The target is 7,8-dihydroneopterin aldolase from Flavobacteriales.

Target sequence: MTGHRIDVLGQRFYSNHGCLPEEAVIGQEYLVNVRIWVDLTPSAESDDLDQTVDYVDVHRICAREMAIRSKLVEHVAGRILKALRAELPLTNAIDRIEVEITKFAPPIGGDCDRIAVTLQG

Starting minibinder: GLSHMSKAARKEYKRFKKAYKKRLKELAEEFLAAKAAGGEAGERRKAELKEEFKQTFKEGSRTDRKLRQ

Backbone model:
Amino acid sequence: MTGHRIDVLGQRFYSNHGCLPEEAVIGQEYLVNVRIWVDLTPSAESDDLDQTVDYVDVHRICAREMAIRSKLVEHVAGRILKALRAELPLTNAIDRIEVEITKFAPPIGGDCDRIAVTLQG
Amino acid sequence: GLSHMSKAARKEYKRFKKAYKKRLKELAEEFLAAKAAGGEAGERRKAELKEEFKQTFKEGSRTDRKLRQ
């Protein structure tokens, strides 16, 4: 295991996740970070896109899943993780995927700037 | 739980919660109206309402904690 990874960070989406009916109507901004552990030596040597994970594909999958409302942030994070594992090429060569979703100003009954949920698999 | 609170404090808390829920509903209604109106004015109004929605959650959370102390 090389420790190499591709990070797709700071992806911003406007989505309607959340349990409150008003969240489904108004929505808010979310931030999605994806980290993919995969050996980058082959693509670093070859300059061949077929030997790496294309971060355009990562963004496309995140955008698609974030556009589908979930009540729980971990539910949409789970859908993204499953979709990345199912749809990315080289998935058997990927050691680990981490999906982190941040929700700002959560309606949780306290003074809280943001929450983040992180799933990995 | 509210069981530790006096009768007067529980009444004040329930009044706050009712007003808070009403305000959230009003914001959602105004947002739908701005969305339906469209145009630059509609988009500007939606942006204002998004920010007001976030601030309402923040203020509501602070007041909720204060009243339950």

All structures and binding outcomes here are computed predictions, not measurements.

## Step 1: L24K, L32K and F53A

Binder Leu24 rests on target Glu22, Leu32 on target Val25, and Phe53 on target Glu22, Glu23 and Ile26. Is this variant predicted to bind less or more avidly than the starting design?

Far less avidly, with no reliable binding position, so the start remains the working design. Removing three hydrophobic contacts probably costs too much packing, though their shares cannot be separated.

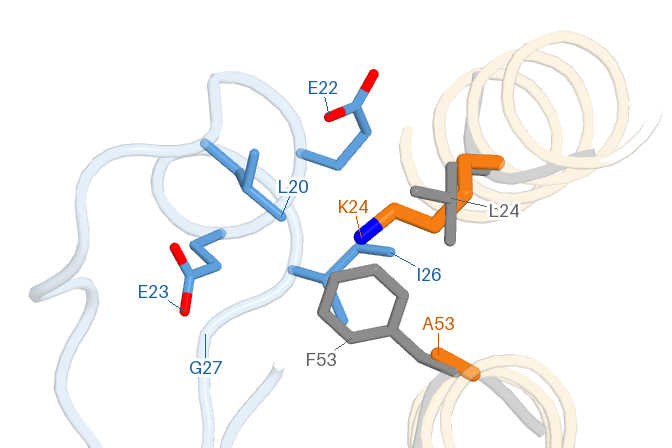
F53A and L24K laid onto the earlier pose, with old side chains gray, new ones orange, and target residues including Glu22, Glu23 and Ile26 blue. The close-ups each come from a single predicted structure, whose polar contacts are dashed; the text follows the consensus of the predictions, so the two can differ.

## Step 2: F53V, K54R and R65N

Binder Phe53 lies against the target's helix, while Lys54 and Arg65 only graze target Ala105 and Gly110, respectively. After these substitutions, is modelled binding stronger or weaker?

Much weaker, it seems, and the variant is dropped. No clear pose emerges. Valine is hydrophobic but may be too short to replace the ring, and the other changes could contribute.

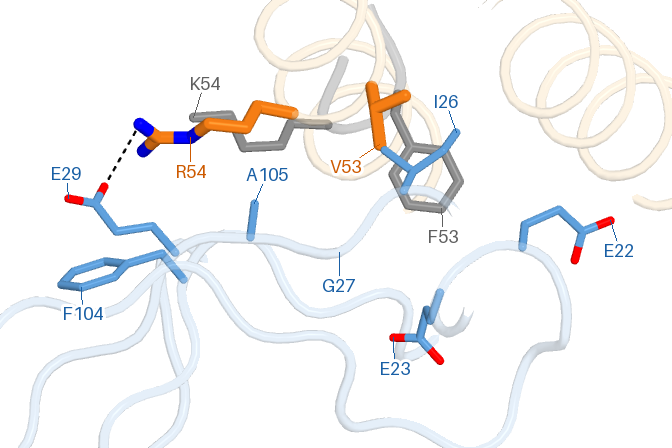
F53V and K54R near target Glu22, Glu23, Ile26 and Ala105.

## Step 3: L24A

Leu24, in the binder's first helix, leans on target Glu22. Is alanine here a gain or a loss for predicted binding?

Seemingly a loss, so leucine stays. This change alone leaves the binder's placement uncertain. Leucine probably covers the carbon stem of the glutamate, which alanine can hardly reach.

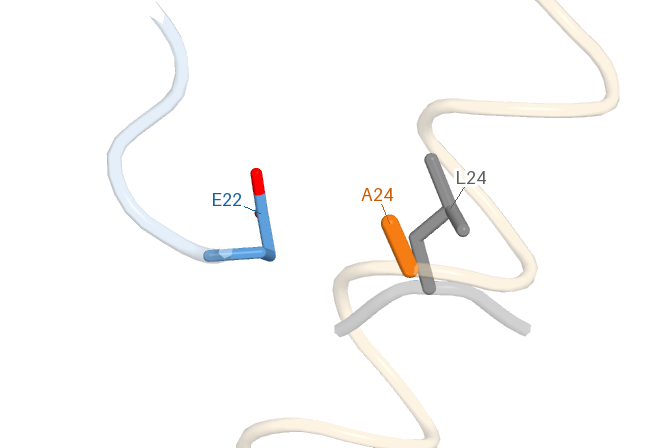
L24A beside target Glu22.

## Step 4: F31L, K58H and S61P

Binder Phe31 covers target Val25 and Ile26, Lys58 brushes target Asp111, and Ser61 meets target Gly109 and Gly110. True or false: these substitutions cost binding.

True, the predicted loss is large, and none is kept. The binder finds no settled position. Proline may distort its second helix, and leucine may cover the hydrophobic patch less fully.

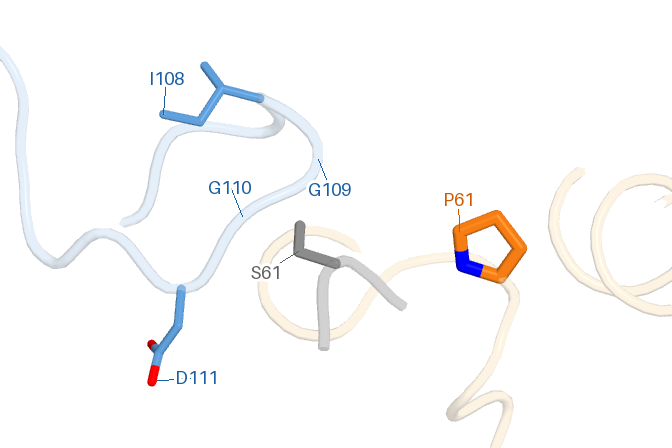
S61P laid onto the earlier pose, by the target loop from Ile108 to Asp111.

## Step 5: K25H, L32M and F53A

Binder Lys25 just reaches target Glu22, Leu32 touches target Val25, and Phe53 sits on the same target helix. Should we expect this variant to bind less or more avidly than the working design?

Far less avidly, by prediction, and it is set aside without a dependable pose. It shares F53A with step 1, which casts suspicion on losing the ring without isolating that change.

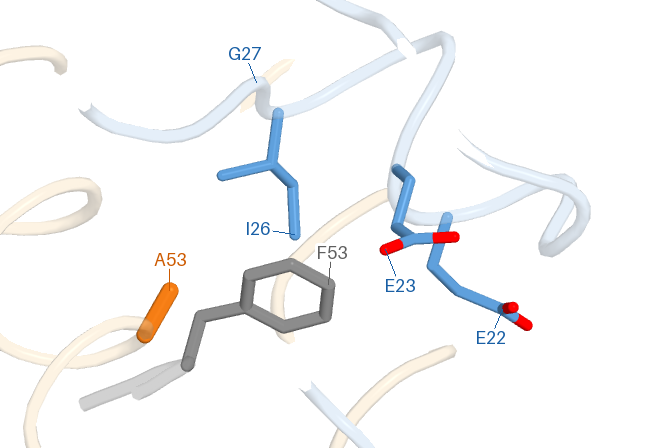
F53A with target Glu22, Glu23, Ile26 and Gly27.

## Step 6: A28W, F31I and F53R

Binder Ala28, Phe31 and Phe53 all meet target Ile26, and between them touch target Glu22, Glu23 and Val25. Once they are replaced, does computed binding rise or fall?

It falls steeply, and the working design stands. No convincing complex forms. Tryptophan may crowd a space suited to alanine, while arginine puts a charge into a hydrophobic cluster.

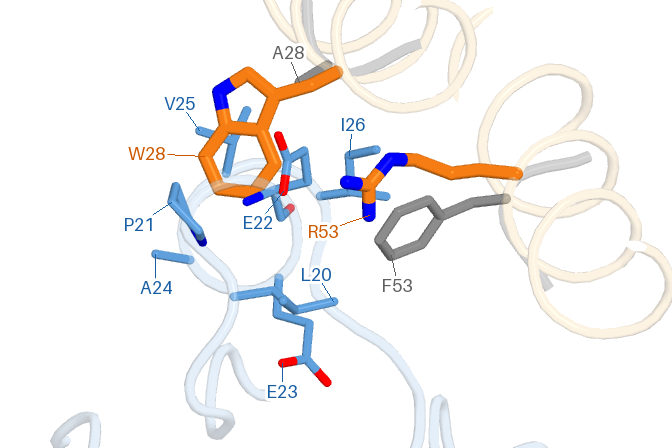
A28W and F53R laid onto the earlier pose, along target Leu20 to Ile26.

## Step 7: K54Y

Lys54, in the binder's second helix, makes only glancing contact with target Ala105. Would you call tyrosine a gain or a loss?

A predicted gain, and K54Y enters the working design. Tyr54 packs against target Gly27 and Gln28 and hydrogen-bonds to the Gly27 backbone. Binder Lys50 also picks up target Ile26, and Arg62 target Gly109. A rigid ring with a polar tip probably suits this exposed backbone better than a flexible lysine.

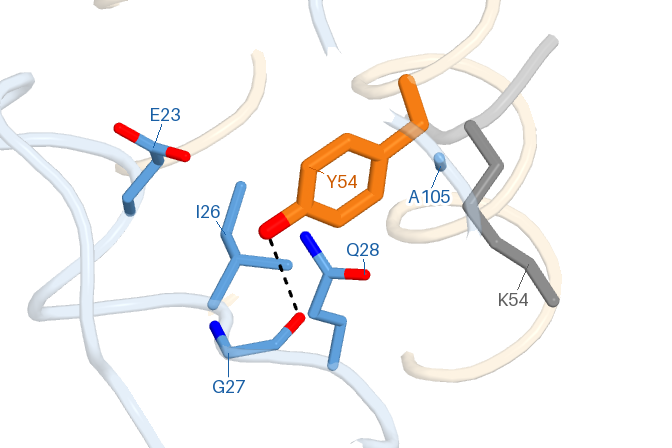
K54Y among target Gly27, Gln28 and Ala105.

## Step 8: A28N, L32I and R62Q

Binder Ala28 touches target Glu22 and Val25, Leu32 shares that valine, and Arg62 hydrogen-bonds to the backbone of target Gly109. True or false: this trio weakens binding.

True, modelled binding drops sharply, and the trio is discarded. With no trustworthy pose, the cause is uncertain, but a larger, polar asparagine may fit poorly against the valine.

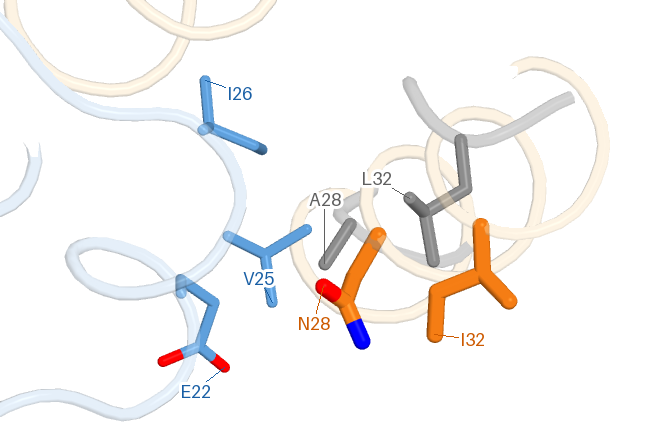
A28N and L32I opposite target Glu22, Val25 and Ile26.

## Step 9: K50E

Binder Lys50, in the second helix, lies along target Tyr14, Ile26 and Gln28. Does the K50E variant bind less or more avidly in the prediction?

Less avidly, so lysine stays. Glu50 gains a hydrogen bond to target Tyr14, and binder Tyr54 gains one to the backbone of target Ile26, but position 50 loses target Gln28. That loss, or added negative charge near an acidic target surface, may outweigh the new bonds.

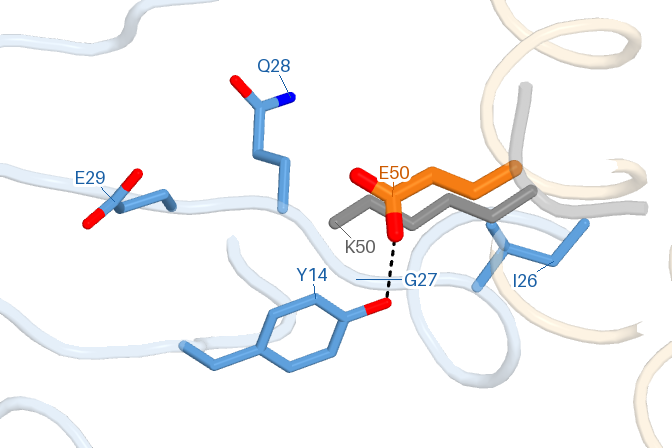
K50E with target Tyr14, Ile26, Gln28 and Glu29.

## Step 10: K50R, Y54F and R62E

Binder Lys50 spans target Tyr14, Ile26 and Gln28, while Tyr54 and Arg62 hydrogen-bond to the target backbone at Gly27 and Gly109. After these changes, is binding expected to be tighter or looser?

Looser, it seems, and none carries forward. Arg50 keeps only target Tyr14, Phe54 keeps only target Gln28, and Glu62 scarcely reaches target Gly109 and Gly110. Both backbone hydrogen bonds vanish, which plausibly adds to the cost of thinner packing.

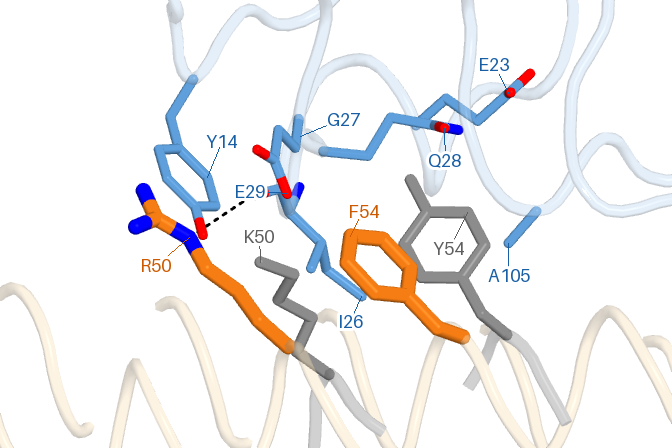
Y54F and K50R near target Tyr14, Ile26, Gly27 and Gln28.

## Step 11: K25Q, F53H and Y54T

Binder Lys25 skims target Glu22, Phe53 covers the target helix, and Tyr54 holds target Gly27 and Gln28. Is replacing them a gain or a loss?

A heavy predicted loss, leaving the working design unchanged. The variant has no well-defined pose. Histidine is smaller and more polar than phenylalanine, and threonine lacks tyrosine's reach, so two neighbouring contacts may weaken together.

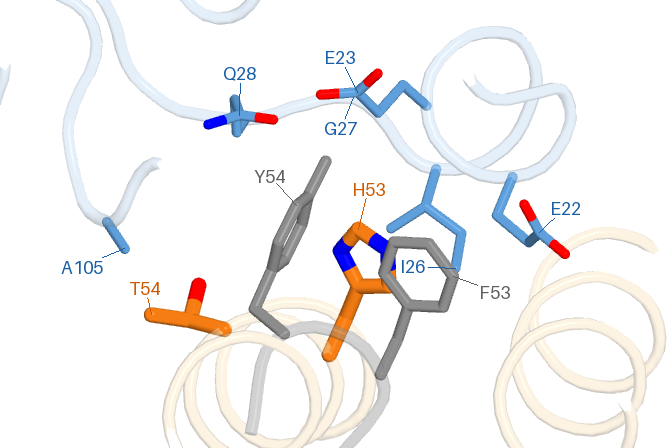
F53H and Y54T facing target Glu22, Ile26, Gly27 and Gln28.

## Step 12: L24F, F57Y and K58D

Binder Leu24 contacts target Glu22, Phe57 nestles against target Leu20, Glu23 and Pro107, and Lys58 now forms a salt bridge with target Asp111. True or false: binding suffers.

True, and severely in the computation, so the variant is dropped. Its placement is unresolved. Asp58 could repel target Asp111, and the larger side chains at binder positions 24 and 57 may fit poorly.

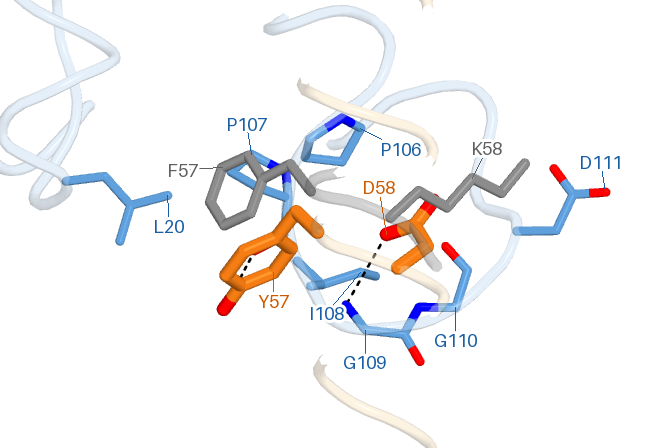
F57Y and K58D by target Leu20, Pro107 and Asp111.

## Step 13: K58N, S61F and R65Q

Binder Lys58 pairs with target Asp111, Ser61 lightly touches target Pro107 to Gly109, and Arg65 rests on that glycine. Is this variant modelled to bind less or more avidly than the working design?

More avidly, and all three substitutions are adopted. Asn58 hydrogen-bonds to the backbone of target Gly109, Phe61 lies against the same glycine, and Gln65 has no lasting contact. Binder Tyr54 trades its packing on target Gly27 and Gln28 for Pro107, and Lys50 gains a hydrogen bond to target Gln28. A closer fit to the loop may explain the gain, but no single substitution can claim it.

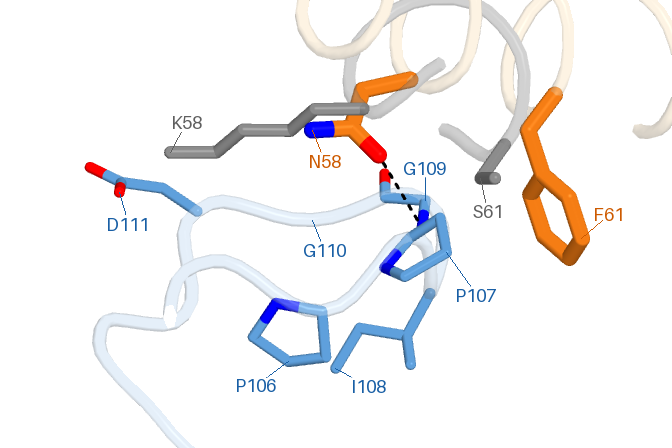
K58N and S61F along target Pro106 to Asp111.

## Step 14: N58K

Binder Asn58 holds the backbone of target Gly109. With lysine restored, does predicted binding strengthen or weaken?

It weakens, so the working design keeps asparagine. Lys58 regains the salt bridge with target Asp111, but neither it nor binder Arg62 hydrogen-bonds to target Gly109. In this pose, those backbone bonds appear to be worth more than the charge pair.

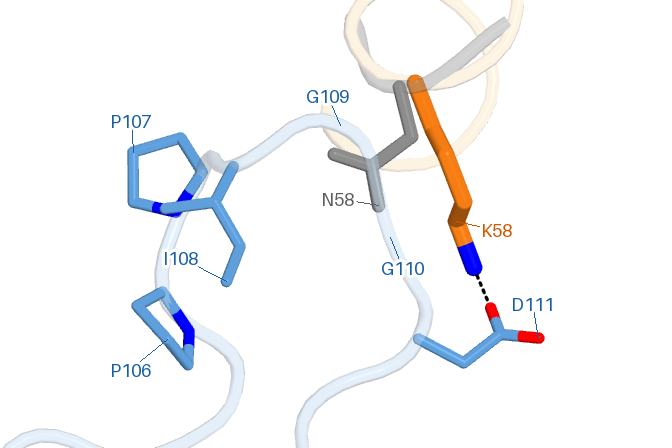
N58K with target Gly109, Gly110 and Asp111.

## Step 15: F57L, N58K and F61S

Binder Phe57 sits on target Leu20 and Pro107, while Asn58 and Phe61 both engage target Gly109. In your view, is this combination a gain or a loss?

A large predicted gain, and it becomes the working design. The binder shifts, bringing Tyr54 onto target Phe104 and Ala105 at the cost of its bond to target Gly27. Leu57 also meets target Ala105. Lys58 hydrogen-bonds to the target backbone at Phe104 and Asp113, and Ser61 does so at Gly109 and Gly110.

Since N58K alone is unfavourable, its value seems to depend on its neighbours. Smaller side chains at binder positions 57 and 61 may let the helix settle where lysine can reach backbone oxygens.

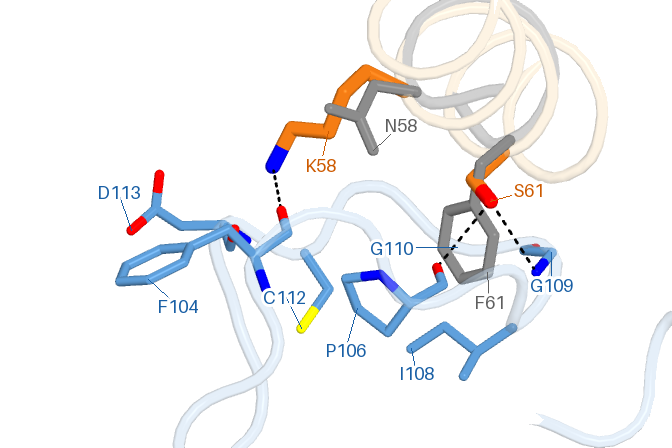
N58K and F61S, with the old binder laid onto the new pose, near target Phe104, Gly109, Gly110 and Asp113.

## Step 16: L27V, F53P and K58L

Binder Leu27 grazes target Ile26, Phe53 presses on the target helix, and Lys58 bonds to the target backbone at Phe104 and Asp113. True or false: these substitutions give up binding.

True, predicted binding is far weaker, and they are rejected. No credible pose remains. Proline removes the ring and may kink the helix, while leucine's side chain cannot donate hydrogen bonds.

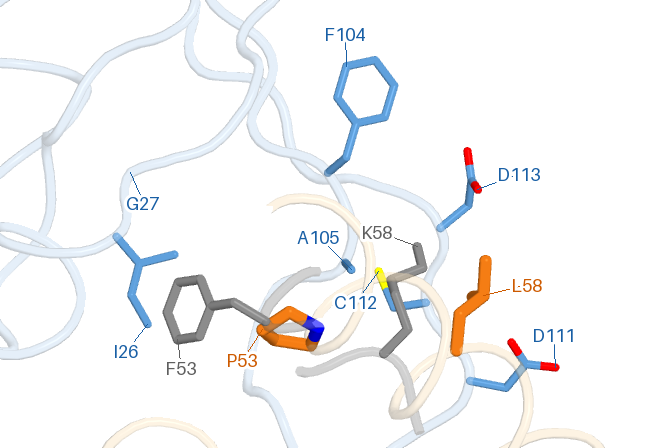
K58L and F53P near target Ile26, Phe104 and Asp113.

## What this target wants

The best design comes from step 15. It carries K54Y, F57L and R65Q and is predicted to bind far better than the start, with a confidently modelled interface.

Final sequence: GLSHMSKAARKEYKRFKKAYKKRLKELAEEFLAAKAAGGEAGERRKAELKEEFYQTLKEGSRTDQKLRQ

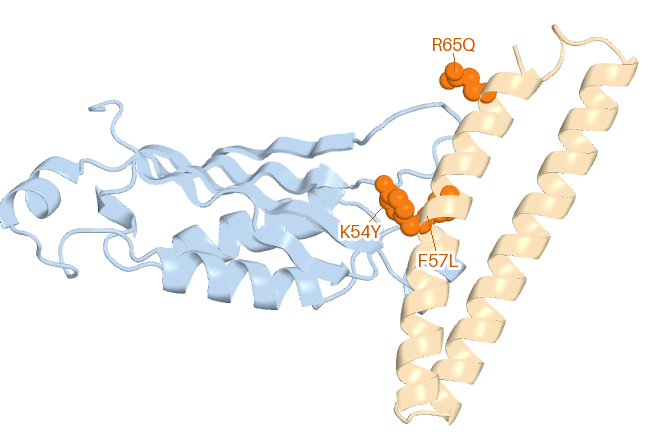
The whole final complex, with the target pale blue, the binder pale orange, and side chains that differ from the start as orange spheres.

The predictions favor hydrophobic cover for the target helix at Glu22, Glu23, Val25 and Ile26. The binder supplies it with Leu24, a small Ala28, Phe31, Leu32 and the Phe53 ring. Only Leu24 is tested alone, though every variant replacing Phe53 fares far worse. Against target Tyr14, binder position 50 does better with lysine than glutamate.

Along the target loop from Phe104 to Asp113, they favor close packing and hydrogen bonds to the backbone. The preferred binder combination is an aromatic Tyr54, an aliphatic Leu57, a long donor in Lys58 and a small, polar Ser61. Binder Gln65 and Arg68 add backbone bonds to target Asp111 and Gly109, respectively, and binder Arg62 forms a salt bridge with that aspartate.

They disfavor trimming the hydrophobic cluster or making it polar, enlarging binder position 28, placing acids at binder positions 50, 58 or 62, and putting proline in the second helix. Most of these warnings come from combined substitutions, so each side chain is best judged together with its neighbours.